Side-chain substitutions in a minibinder against a PilZ domain-containing protein

The target is a PilZ domain-containing protein from Myxococcia.

Target sequence: MATSHFILLIETDPSQTGTLATQLVRLGVEPIRVADLNEAVETVKSRQYAISAILLPSELPGKLVGKALKIMRRREPVLPAMVYGKVPDRSQRKHLRQAGVLLALWDGYDEGMLRFQINRMISGENQNSVRGARRAPTHTPVRIRVGGREKVGVLYSLSESGCFIESPRASMDGARLTMIFVLDEHQFEIDGTVAFANVPGNLKRPNLPLGMGVRFDELPAPLRNPLAAFIQERMASLEV

Starting binder sequence: NEEQELFYKDAKEFLEELKSDTKKNGKLSDDMVEYYIRVYNLFKEFLPDKPEIINEIKDFAEKNATKEQKEKFKKKL

Co-folded model of the target and the binder:
Amino acid sequence: MATSHFILLIETDPSQTGTLATQLVRLGVEPIRVADLNEAVETVKSRQYAISAILLPSELPGKLVGKALKIMRRREPVLPAMVYGKVPDRSQRKHLRQAGVLLALWDGYDEGMLRFQINRMISGENQNSVRGARRAPTHTPVRIRVGGREKVGVLYSLSESGCFIESPRASMDGARLTMIFVLDEHQFEIDGTVAFANVPGNLKRPNLPLGMGVRFDELPAPLRNPLAAFIQERMASLEV
Amino acid sequence: NEEQELFYKDAKEFLEELKSDTKKNGKLSDDMVEYYIRVYNLFKEFLPDKPEIINEIKDFAEKNATKEQKEKFKKKL
Repeated sequence: MATSHFILLIETDPSQTGTLATQLVRLGVEPIRVADLNEAVETVKSRQYAISAILLPSELPGKLVGKALKIMRRREPVLPAMVYGKVPDRSQRKHLRQAGVLLALWDGYDEGMLRFQINRMISGENQNSVRGARRAPTHTPVRIRVGGREKVGVLYSLSESGCFIESPRASMDGARLTMIFVLDEHQFEIDGTVAFANVPGNLKRPNLPLGMGVRFDELPAPLRNPLAAFIQERMASLEV
Repeated sequence: NEEQELFYKDAKEFLEELKSDTKKNGKLSDDMVEYYIRVYNLFKEFLPDKPEIINEIKDFAEKNATKEQKEKFKKKL
């Protein structure tokens, strides 16, 4: 496949991860499924695949993870890693962070969280992400009022200053619109201006789906703290 | 609910866009194939009570897809 990436997926219980493997394929990546850290090390050492990232269960002892990653990173010096599964206790989290595993996908994740983490790992936008405005992944319907009409899209990502809306029918650059959506049972109604559109045959941002980037015109004061809190909490849930 | 009614309208419009793209190009364009794969899964998620339009979109896309494009459908849908 022209844009295929290989993701090393460690599955200590394959019956629990079949959904994750399927979701990875739907994102356009190829999971290489292995049973443990030893198989993961051997797979990397074999050089059979150019491994773009590794996903490992959170119950693997963090000190053993650290040793294995050190070995694998001799061959793949830039090898992003993410833990998945149940949130581990404080000690295990500390060991995972010390092993250099900073990204997480905890049980109960939605498609937006998975998509976000995979994209940042394979794009080279790793744990040293840009520090300015934080952008949280989302996956929720958004109603859009524009030009006396109402449309719908899926809120794909969100910052304090704008969002990206996935939609088959992006509005033109400069269009003014009102966005209505719910996050954590809090309703948001925000005016914005289309900053760019991804349409068939002209993807201004090829890493994004069809849709539009929208800059918020003015964020109503009562919404500022709820929005910032959502972003902070959502981003924190994606870290070890 | 209001979001579902809007998704339903959007799904009907997308079907017409697929038909128009296919008529113009004689087949589904590669760009439209990638977009179909994404929006089909979105429509399934957000229109669980409207299988008829979802199936109509799928049937049209499969009828007009190349063998290579159909392999993408099997993999990602």

Every structure and outcome described here is a computational prediction, and none has been confirmed by experiment.

Trial 1. E13S/R38Y alters the starting design, in which binder E13 on helix 1 forms a salt bridge with target R169 and binder R38 on helix 2 only grazes target E166. The pair is predicted to destabilize the complex, so the starting design remains the current lead. Y38 rests against target P168 and L210, while S13 scarcely reaches R169. The lost salt bridge may outweigh the new packing, but the two effects cannot be separated.

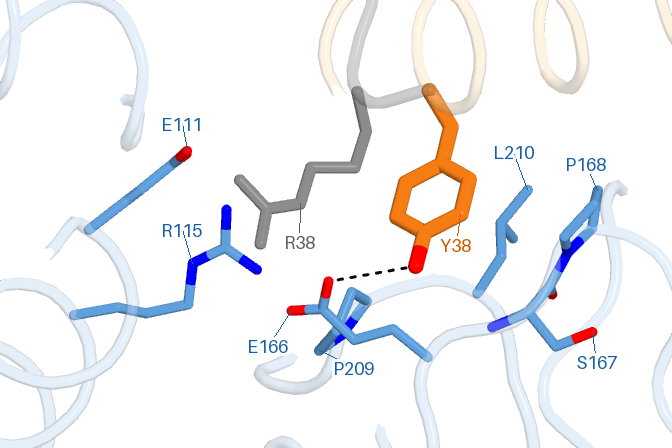
R38Y is shown near target E166, P168 and L210, with the old side chain gray, the new one orange and target residues blue. In every panel, a dashed line is a polar contact in that particular model; the text follows the consensus of the predictions, so the two can differ.

Trial 2. L6N/F14V changes helix 1, where L6 lies against target R143, E150 and V152, and F14 brushes target R169. With both substitutions in place, the binder is expected to bind far more loosely, and they are discarded. No reliable bound arrangement emerges. A polar asparagine may suit the leucine's site poorly, although the smaller residue at position 14 could also contribute.

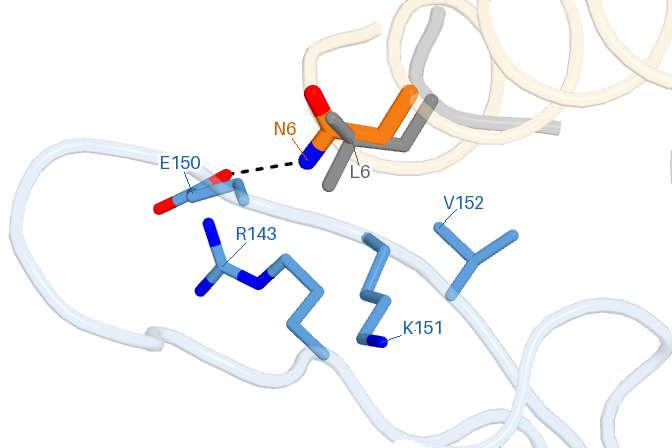
L6N is shown beside target R143, E150 and V152.

Trial 3. L6W alone replaces the leucine that meets target R143, E150 and V152. The variant is predicted to engage the target less strongly than the current lead does, and L6 stays. Its placement is too uncertain to assign contacts. Since tryptophan is also hydrophobic, its bulk is a plausible cause.

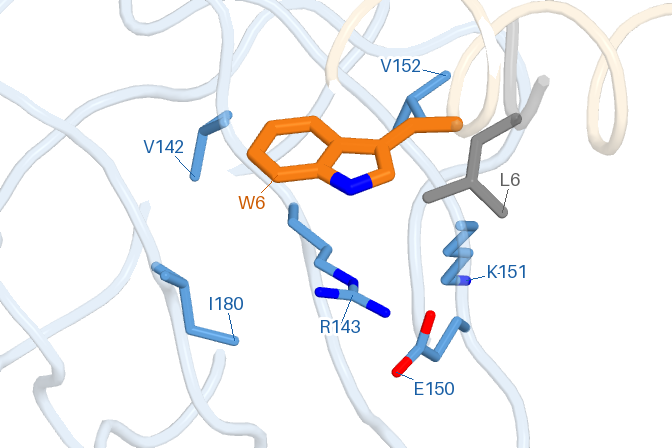
L6W is shown with target R143, E150, V152 and I180.

Trial 4. L42E/F46W alters helix 2, where L42 contacts target V154 and E166, and F46 contacts target H139, P141 and V154. The pair appears to impair predicted binding severely and is dropped. The variant cannot be positioned with confidence. Glutamate might be repelled by E166, or tryptophan might crowd its site, but neither is tested alone.

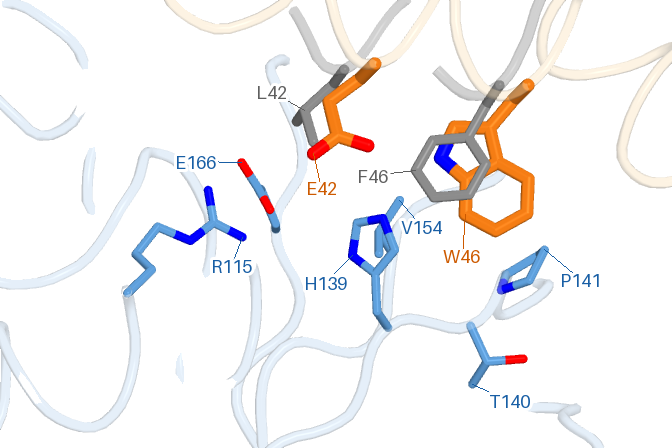
L42E/F46W is shown among target H139, P141, V154 and E166.

Trial 5. L6I exchanges the binder leucine lying against target R143, E150 and V152 for its isomer. This seems to hurt modelled binding greatly, and leucine is retained. Again there is no dependable bound structure. Isoleucine branches closer to the backbone, so this result and that of L6W suggest that the site depends on leucine's shape as well as its hydrophobicity.

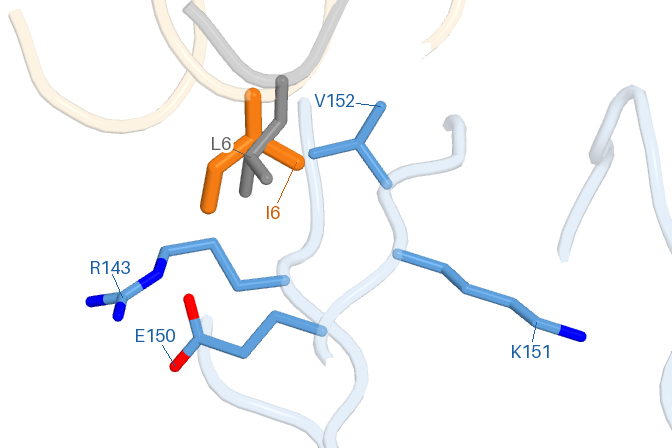
L6I is shown next to target R143, E150 and V152.

Trial 6. E2K reverses a charge at the start of helix 1, where E2 packs against target R143 and forms a salt bridge with it. The substitution is computed to stabilize the complex and joins the current lead. K2 still touches R143 but pairs with target E150, while binder D10 loses its salt bridge to target R169. Because binder E3 already pairs with R143, a lysine probably complements this mixed-charge surface better than another glutamate does.

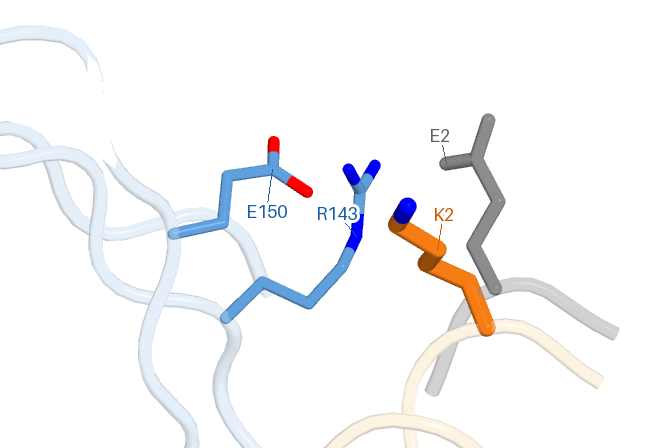
E2K is shown with target R143 and E150.

Trial 7. V39N places a polar amide on helix 2, where valine touches target P168. Once it is introduced, the binder is predicted to bind about as before, and V39 is kept. N39 still meets P168. Elsewhere, binder F7 shifts from target G153 to P141 and binder D31 reaches target P200, while binder E3 and D10 lose some packing. These changes may roughly cancel.

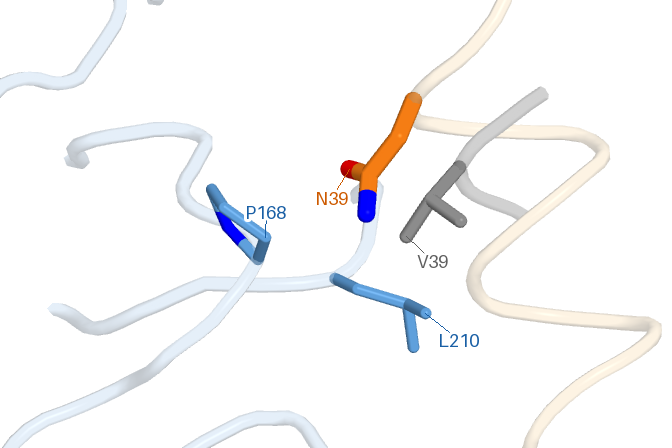
V39N is shown near target P168 and L210.

Trial 8. F46Y adds a hydroxyl to the binder ring that sits against target H139, P141 and V154. The variant is predicted to engage the target more strongly than the current lead and takes its place. Y46 keeps the packing against P141 and V154 and hydrogen-bonds to H139, and the salt bridge from binder D10 to target R169 returns. Tyrosine likely helps by preserving the aromatic fit while offering a polar group to the histidine.

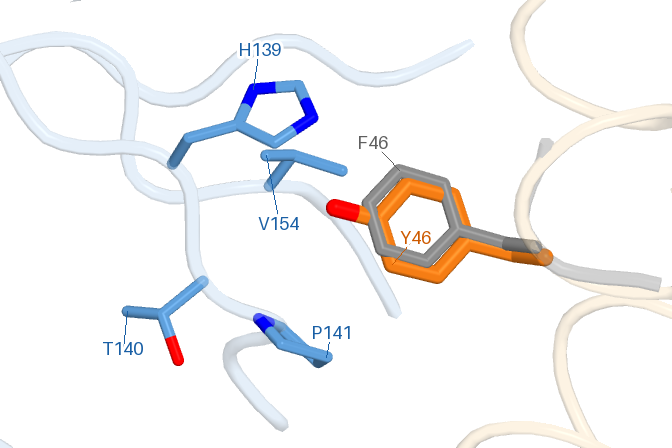
F46Y is shown against target H139, P141 and V154.

Trial 9. R38Y is now made alone, in a current lead whose R38 lies along target L203 and L210 and hydrogen-bonds to the backbone of target L208. It appears to impair computed binding sharply and is rejected. Y38 instead contacts target E166, S167 and P168, giving up the arginine's hold on the loop around L208. Arginine's long aliphatic stem and hydrogen-bonding tip probably suit that loop in a way a rigid ring cannot reproduce.

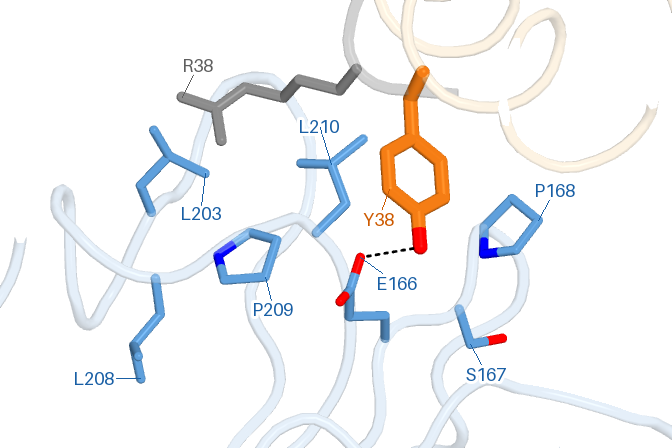
R38Y is shown amid target E166, P168, L203, L208 and L210.

Trial 10. D31A/V39N changes two helix 2 residues, of which D31 just brushes target G201 and V39 rests on target P168. The combination seems to hurt predicted binding greatly and is not carried forward. A31 grazes target P200 and N39 stays on P168, but binder Y35 loses its hydrogen bond to the P168 backbone, and binder F7 and D10 lose some packing. The cost may therefore be indirect, and it cannot be assigned to either substitution.

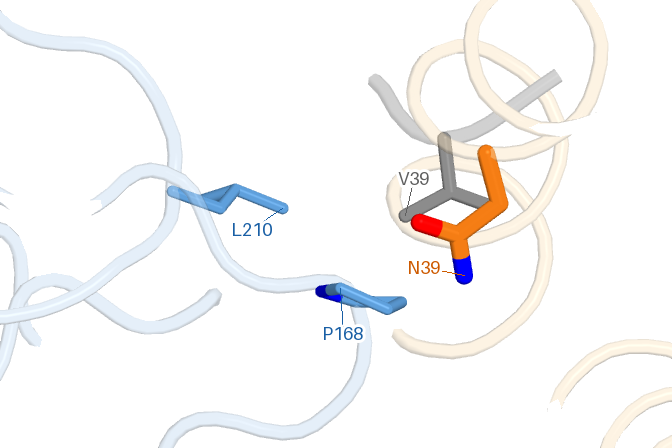
The V39N substitution of this pair is shown with target P168 and L210.

Trial 11. D10E/K76R conserves both charges. Binder D10 touches target P168 and pairs with target R169, whereas K76 on helix 4 has no consistent target contact. The predicted outcome is a more stable complex, and both substitutions enter the current lead. E10 keeps the aspartate's contacts and also packs along R169, R76 only grazes target M1, and binder E34 gains contact with target L203. Glutamate's extra reach is a plausible explanation, though no variant isolates it.

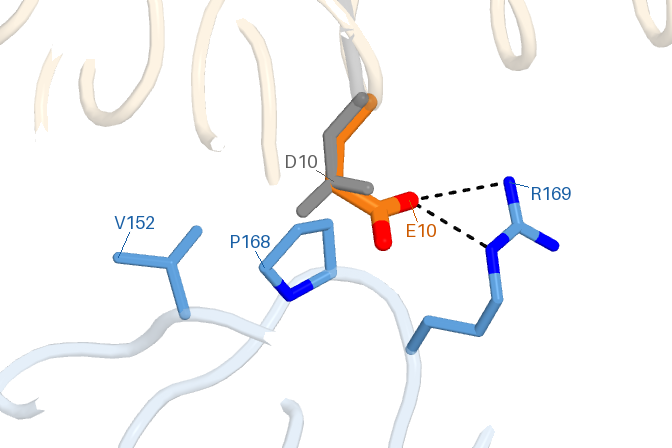
D10E is shown beside target V152, P168 and R169.

Trial 12. V39N is tried alone in the updated current lead, where V39 still rests on target P168. With asparagine in place, the binder is expected to bind more loosely, so valine remains. N39 keeps the P168 contact, but binder E34 and R38 leave target L203, and binder Y35 loses its hydrogen bond to P168. That bond is also lost in trial 10 but is not among the losses in trial 7, suggesting that asparagine is costly when it disturbs neighbouring helix 2 contacts.

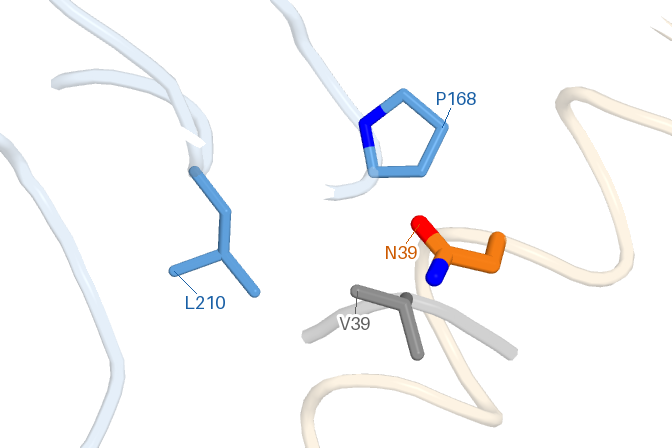
V39N is shown alongside target P168 and L210.

Trial 13. T22A shortens a helix 1 residue that makes no lasting contact with the target. The variant is modelled as engaging the target about as strongly as the current lead, which keeps T22. A22 likewise stays clear of the target, which probably explains the indifference.

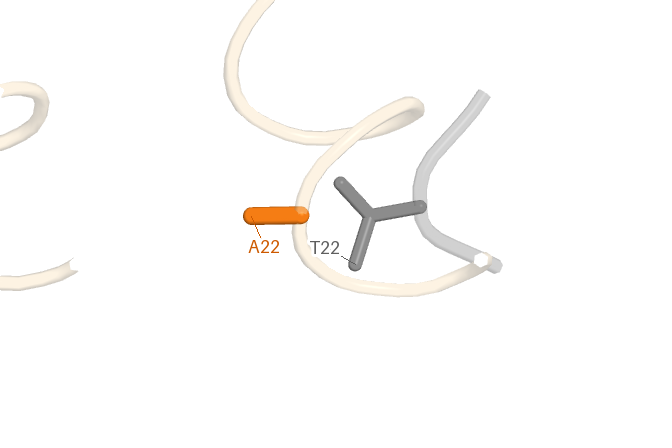
T22A is shown with no target residue close enough to be drawn.

Trial 14. Y35D replaces the helix 2 tyrosine that packs against target P168, P200 and L210 and hydrogen-bonds to the P168 backbone. It appears to impair predicted binding severely and is set aside. D35 still touches P200 and L210 but loses P168 altogether, and on helix 1, E3 loses its salt bridge and L6 its packing with target R143. A short, charged side chain presumably cannot span these largely nonpolar loop residues as tyrosine does.

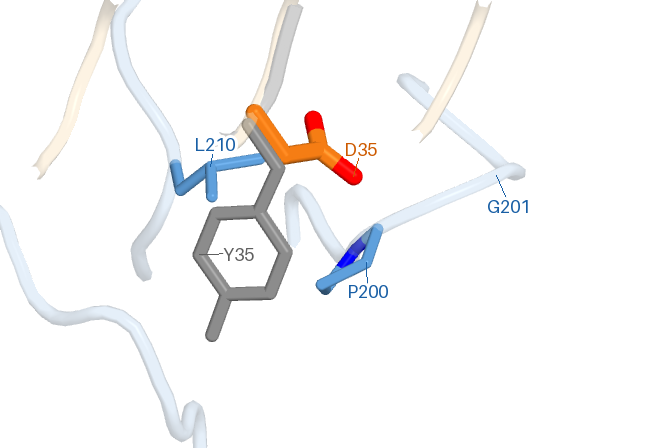
Y35D is shown near target P200, G201 and L210, with the old binder laid onto the new pose.

Trial 15. D31A alone removes a binder carboxylate that lightly touches target P200 and G201. It seems not to matter for predicted binding, and the current lead stands. A31 has no persistent target contact, consistent with a peripheral position. This points toward V39N, or the combination, as the cause of the large loss in trial 10, although the backgrounds differ.

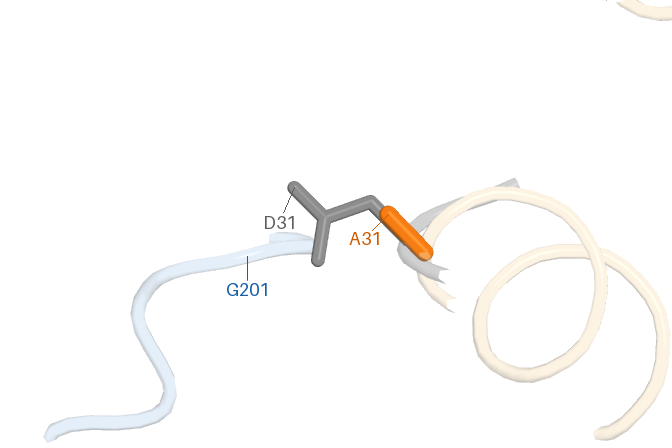
D31A is shown near target G201.

The best design overall is that of trial 11, which carries E2K/D10E/F46Y/K76R. Its interface is modelled with confidence, and it is predicted to bind far better than the starting design.

Final binder sequence: NKEQELFYKEAKEFLEELKSDTKKNGKLSDDMVEYYIRVYNLFKEYLPDKPEIINEIKDFAEKNATKEQKEKFKKRL

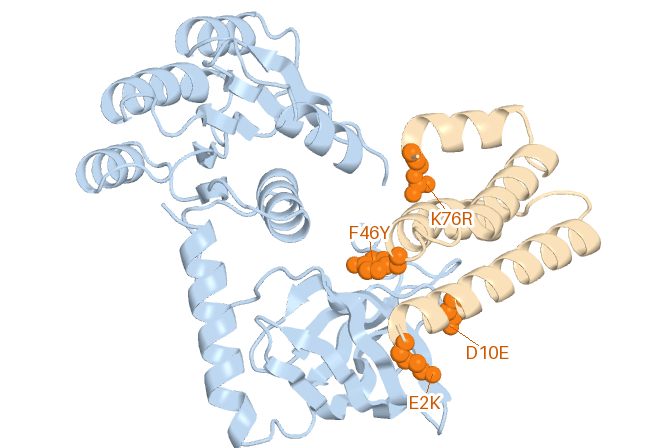
The whole final complex is shown with the target pale blue, the binder pale orange and the side chains that differ from the start as orange spheres.

Against this target, the predictions favor a helix 1 that matches the local charges around a closely fitting hydrophobic centre. Lysine at position 2 pairs with target E150, glutamate at 3 with target R143, and glutamates at 10, 13 and 17 with target R169, although E10 is tested only together with R76. Binder L6 and F7 cover target V152, and position 6 prefers leucine to either isoleucine or tryptophan.

On helix 2, the predictions favor side chains that combine packing with a polar tip. Tyrosine at 35 spans target P168, P200 and L210 and bonds to the P168 backbone, while arginine at 38 lies on target L203 and L210 and bonds to the backbone of P206 and L208. Tyrosine at 46 covers target P141 and V154, though its hydrogen bond to H139 does not persist in the final model. Valine is the safer choice at 39, whereas positions 22 and 31 each accept alanine without benefit. The changes to avoid are reshaping L6, placing a short acid at 35 or a tyrosine at 38 and, on evidence from paired substitutions only, removing the charge at 13 or combining an acid at 42 with tryptophan at 46.